Designing a minibinder for a bacterial SRPBCC family protein

An exposed strand edge poses a mixed chemical problem: its backbone needs hydrogen-bond partners, while the side chains around it each need suitable neighbours. On this target, a bacterial SRPBCC family protein, the strand carries aromatic rings and lies beside a helix bearing both positive and negative charges.

Target sequence: MFVSYFSQVPVPFDVAVERLEPVLGELGGWAHEAYRNGEELRARIGVGKAAPVIAKTVVLEMATPERGPDSLIIPVSWRATGAPMLFPMMRADLHLTRVSKDTTQIRLSGSYTVPLGSIGQIFDDALLHRIAEGTIENFVNRIAEALTTTPRE

Starting binder, 69 residues: QLDIPADFFEAPDRELEYPSGAVLTVYEDENGNLKFRLEDADGNTPFSGPAKHARYTLPEIERYLREHQ

Predicted complex (target, then binder):
């Protein structure tokens, strides 16, 4: 199953790439934060019986960025560690794309799989999908914030 | 039938369902920001984002809906 979320920032593409490069090492932490926020909300809503077993950590892996004149593509993957909850693995591409001279699009497009033969197959797939959407949305919004914010001294 | 009303992305709790089973939705997040998603019949979400930015992807959304009728 796949999901895509985008946002646009009022930053020229070359500036956006320049600002992203020094924070690439922090993407794993931001993915972890986004995941935990989604899981915490799900647990708080009274999540049927899934709440007690929430993944503890997200591991992010990045492949070599592919840069062109109007685009940057960073292949990423991540998985939640711990019990095989509802988020076994996600493989995605992080795209930065020039939309205009002063605007850059950030998009994360990828797929995730639910373990075969688990209770998750009879679980509400729409609910699982909404949590995945929220996680990706939080991740993209964190990146957009970083690209829009002037670096502090 | 594949036409999206011009004001669709301006208010929450909007939904369009297509013959393919695809559903285009506008909703409000916890901070009051309008978001949209396009969900296909298989449960994938090929498009989502801030409703205020939807116009930038509208041609792609319409092409996707046309190709997946």
């Amino acid at each position: 199953m796949f999901v895509s979320y985008f946002s646009q920032v009022p930053v020229p593409f070359d500036v956006a790439v320049e600002r992203l490069e020094p924070v690439l090492g922090e993407l794993g932490g931001w993915a972890h934060e986004a995941y935990r926020n989604g899981e915490e909300l799900r647990a708080r809503i009274g999540v049927g019986k899934a709440a007690p077993v929430i993944a503890k950590t997200v591991v992010l892996e990045m492949a070599t960025p592919e840069r062109g004149p109007d685009s940057l593509i960073i292949p990423v993957s991540w998985r939640a560690t711990g019990a095989p909850m509802l988020f076994p693995m996600m493989r995605a591409d992080l795209h930065l794309t020039r939309v205009s001279k002063d605007t850059t699009q950030i998009r994360l497009s990828g797929s995730y799989t639910v373990p075969l033969g688990s209770i998750g197959q009879i679980f509400d797939d729409a609910l699982l999908h909404r949590i995945a959407e929220g996680t990706i949305e939080n991740f993209v919004n964190r990146i957009a914030e970083a690209l829009t914010t002037t670096p502090r001294e | 039938q594949l036409d999206i009303p011009a004001d669709f992305f301006e208010a929450p709790d909007r939904e369009l369902e297509y013959p393919s089973g695809a559903v285009l939705t506008v909703y409000e997040d916890e901070n009051g920001n309008l978001k949209f998603r396009l969900e296909d019949a298989d449960g994938n979400t090929p498009f989502s984002g801030p409703a205020k930015h939807a116009r930038y992807t509208l041609p792609e959304i319409e092409r996707y809906l046309r190709e997946h009728q």

At the start, the binder's fourth strand and the loop before it pair with the target's backbone from Phe2 to Phe6. Its third strand faces target Arg130, Glu133 and Glu137, and its helix covers target Phe6 and Gln8. All structures and outcomes here come from computational prediction, not measurement. Each variant makes substitutions in the running best, which is initially the starting binder.

1. Problem: Do Tyr27 to Phe, Arg37 to His and Asn44 to Thr push affinity up or down? Solution: Far down, by prediction. In the running best, Arg37 forms a salt bridge with target Glu133, Asn44 hydrogen-bonds to the backbone of target Phe2, and Tyr27 hardly participates. The variant cannot be placed reliably, perhaps because those polar links suffer.

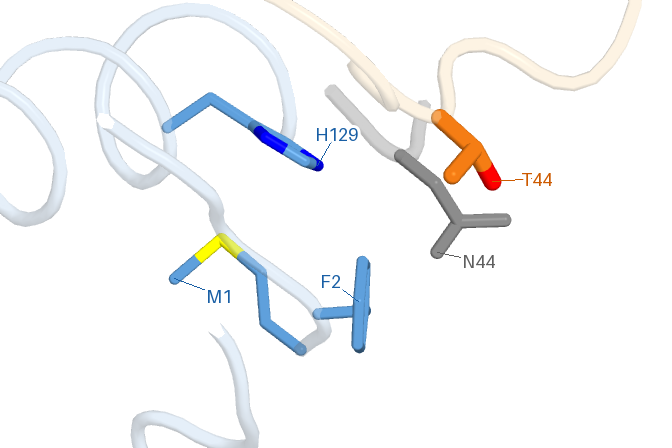
Asn44 to Thr near target Met1, Phe2 and His129, with the old side chain gray, the new one orange and the target's residues blue. Only one of the repeated predictions is pictured each time, with dashes for its possible hydrogen bonds; the text counts only contacts that most of the models share.

2. Problem: Is Asn44 to Asp with Tyr56 to Phe an upgrade over the running best? Solution: No, it's a predicted downgrade. Both positions keep their contacts, with target Phe2 and Gln8 respectively, so the cause is unclear. Elsewhere, binder Thr45 and Pro50 stop resting against target Glu133 and Ser7.

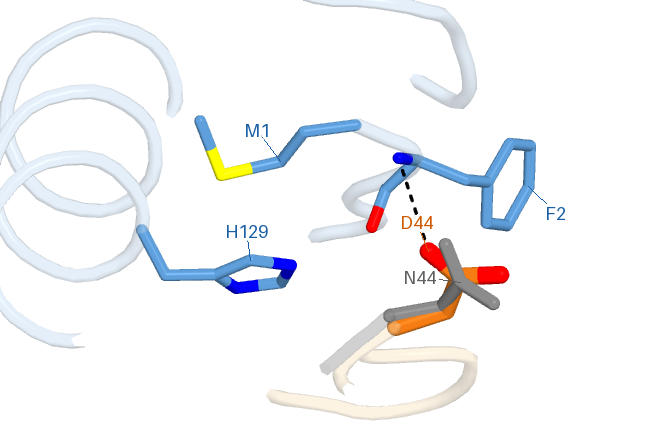
Asn44 to Asp beside target Met1, Phe2 and His129.

3. Problem: Which direction does binding move with Gly43 to Ala, Pro46 to Ile and Tyr56 to Met? Solution: Steeply downward in the model, with no dependable arrangement. The original residues meet target His129, Phe2 and Gln8, respectively. Glycine and proline both shape the backbone, so replacing them may distort the approach to the pairing strand.

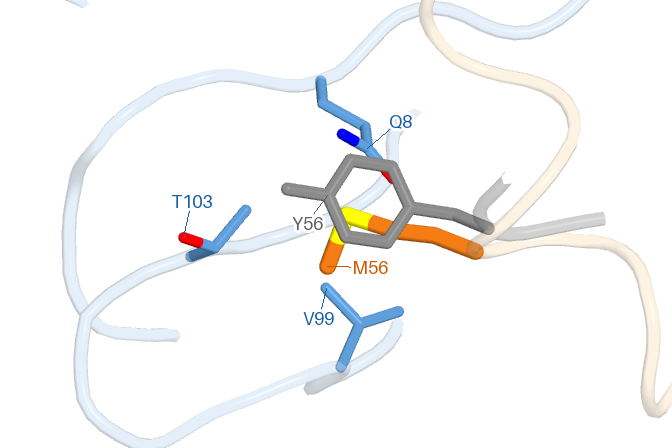
Tyr56 to Met with target Gln8, Val99 and Thr103.

4. Problem: Do Pro46 to Val and Ala54 to Lys make this a weaker binder? Solution: Yes, it is predicted to be much weaker, and its placement is uncertain. Previously, Pro46 lies against target Phe2 and Ala54 grazes target Phe6. A long, charged lysine may fit poorly beside that ring, though valine could share the blame.

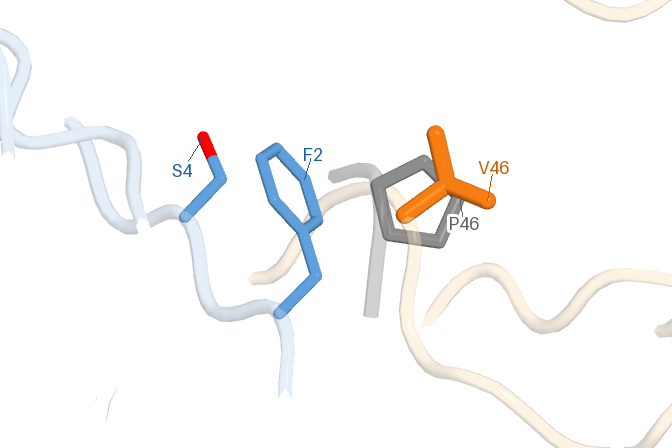
Pro46 to Val near target Phe2 and Ser4.

5. Problem: In your opinion, do Lys35 to Arg, Gly43 to Tyr and Glu60 to Gln push affinity up or down? Solution: Predicted affinity goes sharply down, and no trustworthy complex emerges. Lys35 and Glu60 originally pair with target Glu137 and Arg107. Glutamine removes the second pair's negative charge, while tyrosine may crowd the loop near target His129.

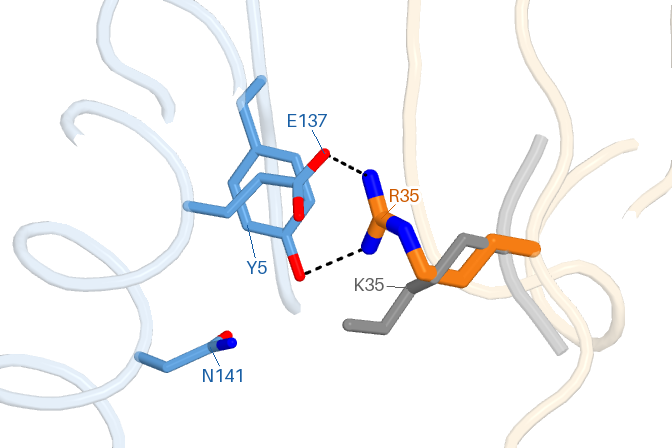
Lys35 to Arg with target Tyr5, Glu137 and Asn141.

6. Problem: Are Lys35 to His, Glu39 to Pro and Asn44 to Thr an upgrade? Solution: No, a large computed downgrade. Salt bridges from Lys35 and Glu39 to target Glu137 and Arg130 are at stake, and proline, lacking a backbone NH, may disrupt the third strand. The new contacts are too uncertain to read.

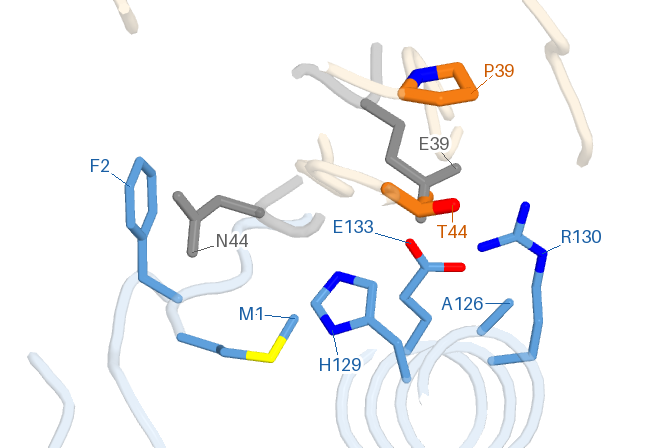
Asn44 to Thr and Glu39 to Pro, laid onto the earlier design's pose, near target Phe2, His129 and Arg130.

7. Problem: Which way does binding move with Asp42 to Ala and Gly49 to Arg? Solution: Far downward, says the prediction, which finds no convincing fit. Asp42 only brushes target Met1, while Gly49 sits in the pairing strand by target Tyr5 and Phe6, where arginine may lack room.

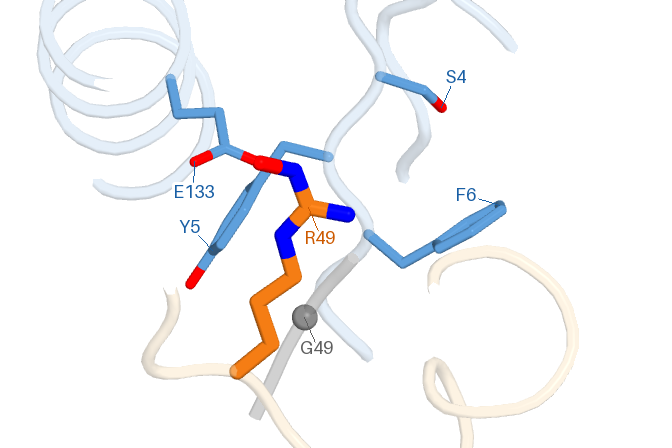
Gly49 to Arg among target Ser4, Tyr5, Phe6 and Glu133.

8. Problem: Do Ser48 to Asp and Glu60 to Ser weaken binding? Solution: Yes, greatly in the model, leaving the docking unresolved. Ser48 originally hydrogen-bonds with target Ser4 and Phe6. Aspartate there may repel target Glu133, and serine at 60 cannot keep the salt bridge to target Arg107.

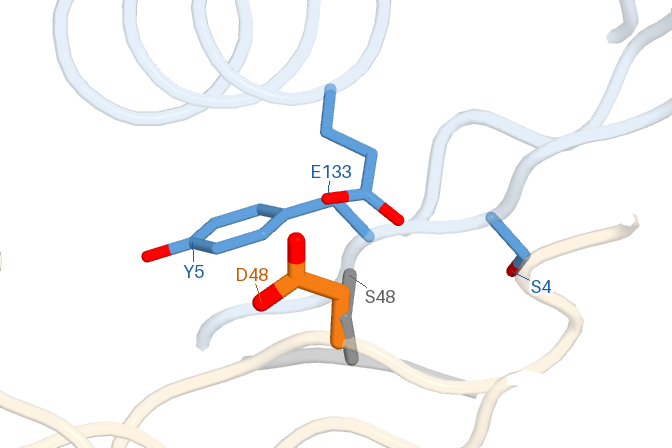
Ser48 to Asp, laid onto the earlier design's pose, with target Ser4, Tyr5 and Glu133.

9. Problem: Would you say Tyr27 to Ser and Thr45 to Gly push affinity up or down? Solution: Down, by a wide predicted margin, with no settled binding geometry. Thr45 pairs with the backbone of target Phe2 and Ser4, touches target Val3, and hydrogen-bonds to target His129 and Glu133. Glycine probably loosens this anchor, while losing Tyr27 might unsettle the binder's fold.

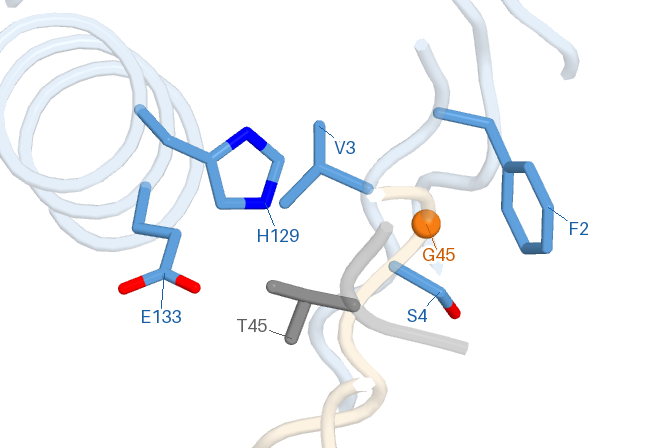
Thr45 to Gly, laid onto the earlier design's pose, among target Phe2, Val3, Ser4, His129 and Glu133.

10. Problem: Are Leu2 to Phe, Glu30 to Pro and Thr57 to Val an upgrade? Solution: Yes, a predicted upgrade, and this becomes the running best. Valine keeps threonine's contact with target Phe6 but swaps a hydroxyl for a methyl, plausibly suiting the ring better. Binder Pro30 newly meets target Arg44, binder Pro50 gains target Tyr5, and position 2 still has no lasting contact. No single substitution can claim the credit.

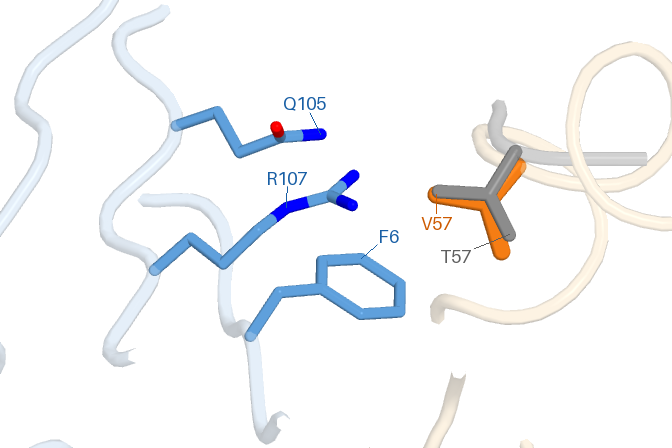
Thr57 to Val beside target Phe6, Gln105 and Arg107.

11. Problem: Which direction does binding move with Asp29 to Asn, Lys35 to Arg and Glu39 to Gln? Solution: Downward, as computed. Asn29 removes a like charge near target Glu137, and Arg35 keeps the bridge to that residue while reaching target Tyr5. However, target Arg130 loses both its salt bridge to position 39 and its packing with binder Arg37, which may outweigh those gains.

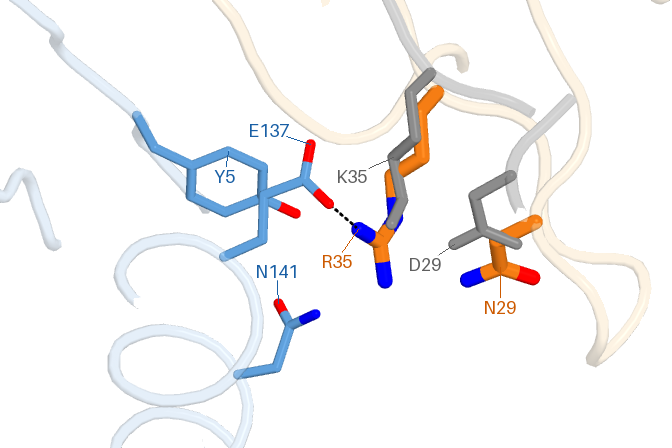
Lys35 to Arg and Asp29 to Asn near target Tyr5, Glu137 and Asn141.

12. Problem: Do Asp29 to Tyr and Lys35 to His make a weaker binder? Solution: Yes, a far weaker one is expected, with no clear docking position. Both original residues lie near target Glu137. Histidine, shorter and mostly neutral, probably cannot replace lysine's salt bridge, and tyrosine adds bulk nearby.

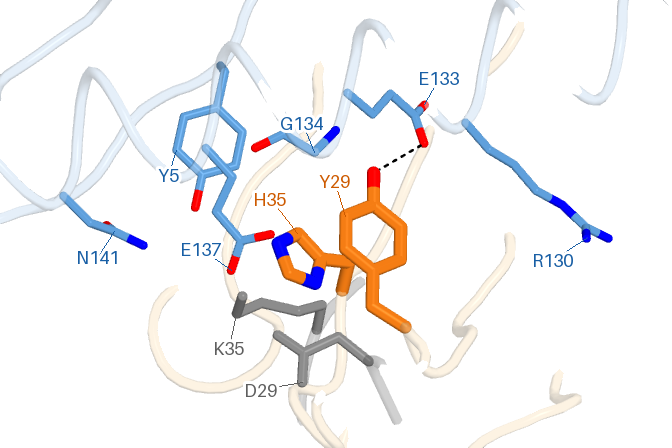
Lys35 to His and Asp29 to Tyr with target Tyr5, Glu133 and Glu137.

13. Problem: Do you think Val26 to Thr and Ser48 to Leu push affinity up or down? Solution: Up, in the prediction, and both are carried forward. Leu48 gives up serine's side-chain hydrogen bond to target Ser4, keeps the backbone pairing, and nestles against target Tyr5 and Glu133. That packing is the likelier cause, since position 26 has no stable target contact, although binder Thr45 and Pro50 lose their packing with target Val3 and Tyr5.

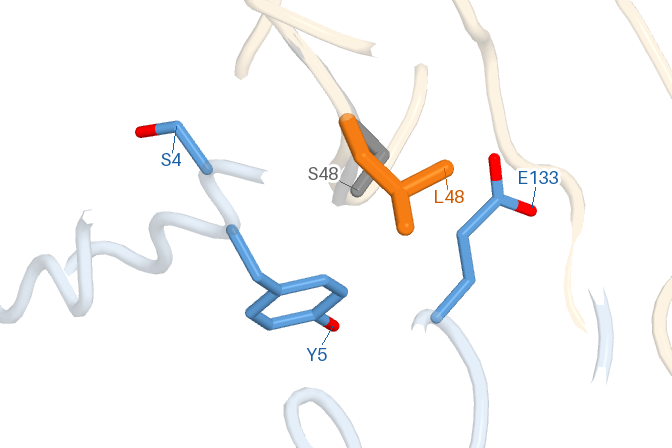
Ser48 to Leu beside target Ser4, Tyr5 and Glu133.

14. Problem: Is Asp42 to Ala with Pro46 to Met an upgrade? Solution: Yes, a modelled upgrade, giving a new running best. Position 42 still only skims target Met1. Methionine takes over proline's contact with target Phe2, and its flexible, unbranched chain may fit the ring better, though its effect is not isolated. Binder Thr45 regains target Val3, while binder Leu48 loses its backbone bond to target Ser4 and binder Glu39 nears the like-charged target Glu133.

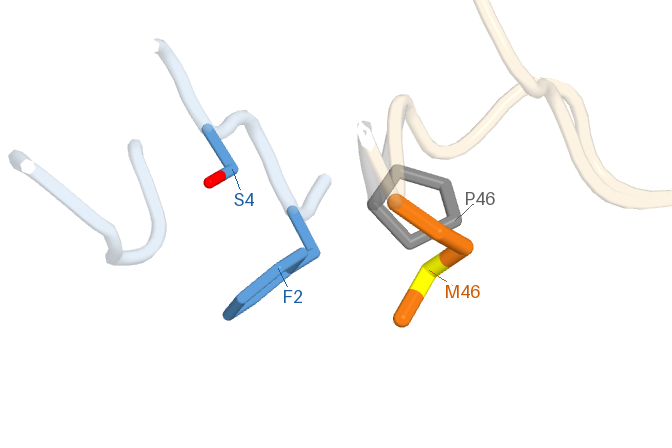
Pro46 to Met with target Phe2 and Ser4.

15. Problem: Where does binding go with Thr45 to Glu, Tyr56 to Asn and Glu60 to Ile? Solution: Sharply downward by prediction, without a credible complex. Glutamate would put a negative charge where Thr45 hydrogen-bonds to target Glu133. The variant also gives up a ring lying against target Gln8 and Val99, and the charge that pairs with target Arg107.

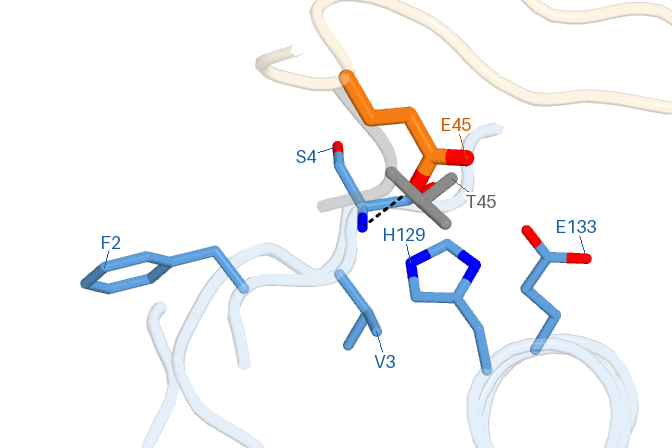
Thr45 to Glu among target Phe2, Val3, Ser4, His129 and Glu133.

16. Problem: Do Met46 to Gln, Gly49 to Asn and Pro50 to Leu weaken binding? Solution: Yes, severely in the model, which cannot seat the binder with confidence. Polar glutamine may suit target Phe2 less well than methionine. Gly49 and Pro50 make only glancing contact around target Tyr5 and Phe6, so their role may be to shape the strand.

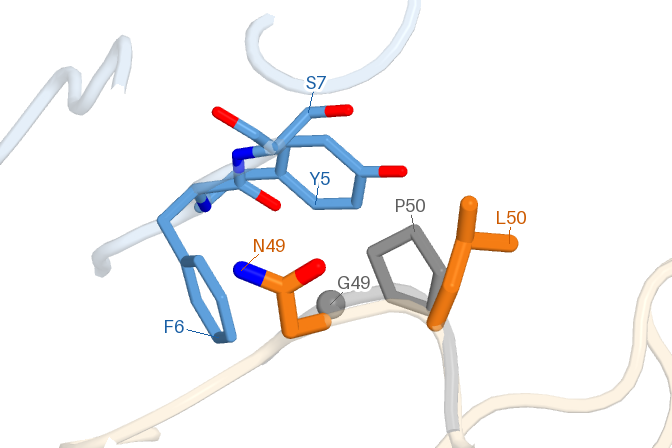
Gly49 to Asn and Pro50 to Leu, laid onto the earlier design's pose, near target Tyr5, Phe6 and Ser7.

17. Problem: Would you expect Phe47 to Leu and Val57 to Glu to push affinity up or down? Solution: Far down, as computed. Yet Leu47 gains packing with target Phe6, Glu57 adds a hydrogen bond to target Gln105 and a salt bridge to target Arg107, and binder Leu48 regains target Ser4. Binder His53 loses its hydrogen bond to target Gln8, but the contacts hardly explain the drop. Burying a charge against target Phe6 may be costly.

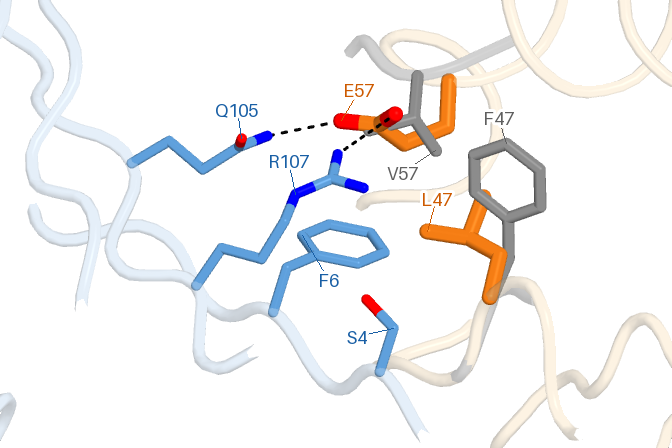
Val57 to Glu and Phe47 to Leu with target Ser4, Phe6, Gln105 and Arg107.

The overall best is variant 14, predicted to bind far better than the start, with a confidently modelled interface. It carries Leu2 to Phe, Val26 to Thr, Glu30 to Pro, Asp42 to Ala, Pro46 to Met, Ser48 to Leu and Thr57 to Val.

Final sequence: QFDIPADFFEAPDRELEYPSGAVLTTYEDPNGNLKFRLEDAAGNTMFLGPAKHARYVLPEIERYLREHQ

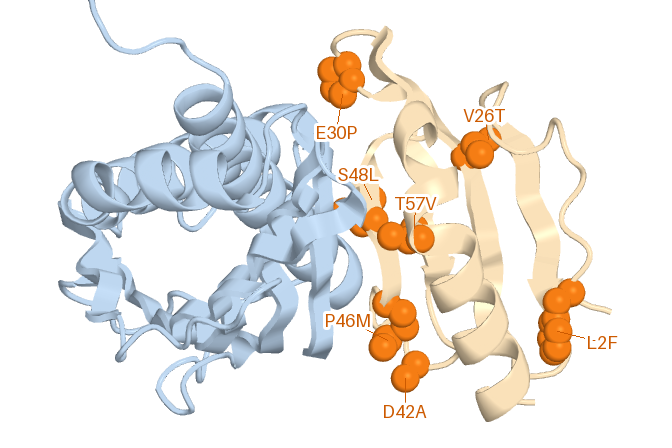
The whole final complex, with the target pale blue, the binder pale orange and side chains that differ from the start as orange spheres.

What does this target want? The predictions favor backbone pairing along its exposed strand, anchored by a small, hydrogen-bonding Thr45 and flanked by nonpolar side chains: Met46 against target Phe2, Leu48 against target Tyr5, and Phe36 and Val57 against target Phe6. The rings of binder His53 and Tyr56 cover target Gln8. Around these, they favor complementary charges, with binder Lys35, Arg37, Glu39 and Glu60 meeting target Glu137, Glu133, Arg130 and Arg107, respectively.

Because the substitutions come in groups, warnings about single positions remain inferences. The predictions lean against breaking those salt bridges, enlarging binder Gly43 or Gly49, and placing acidic side chains at binder positions 45, 48 or 57, even where they offer new polar contacts.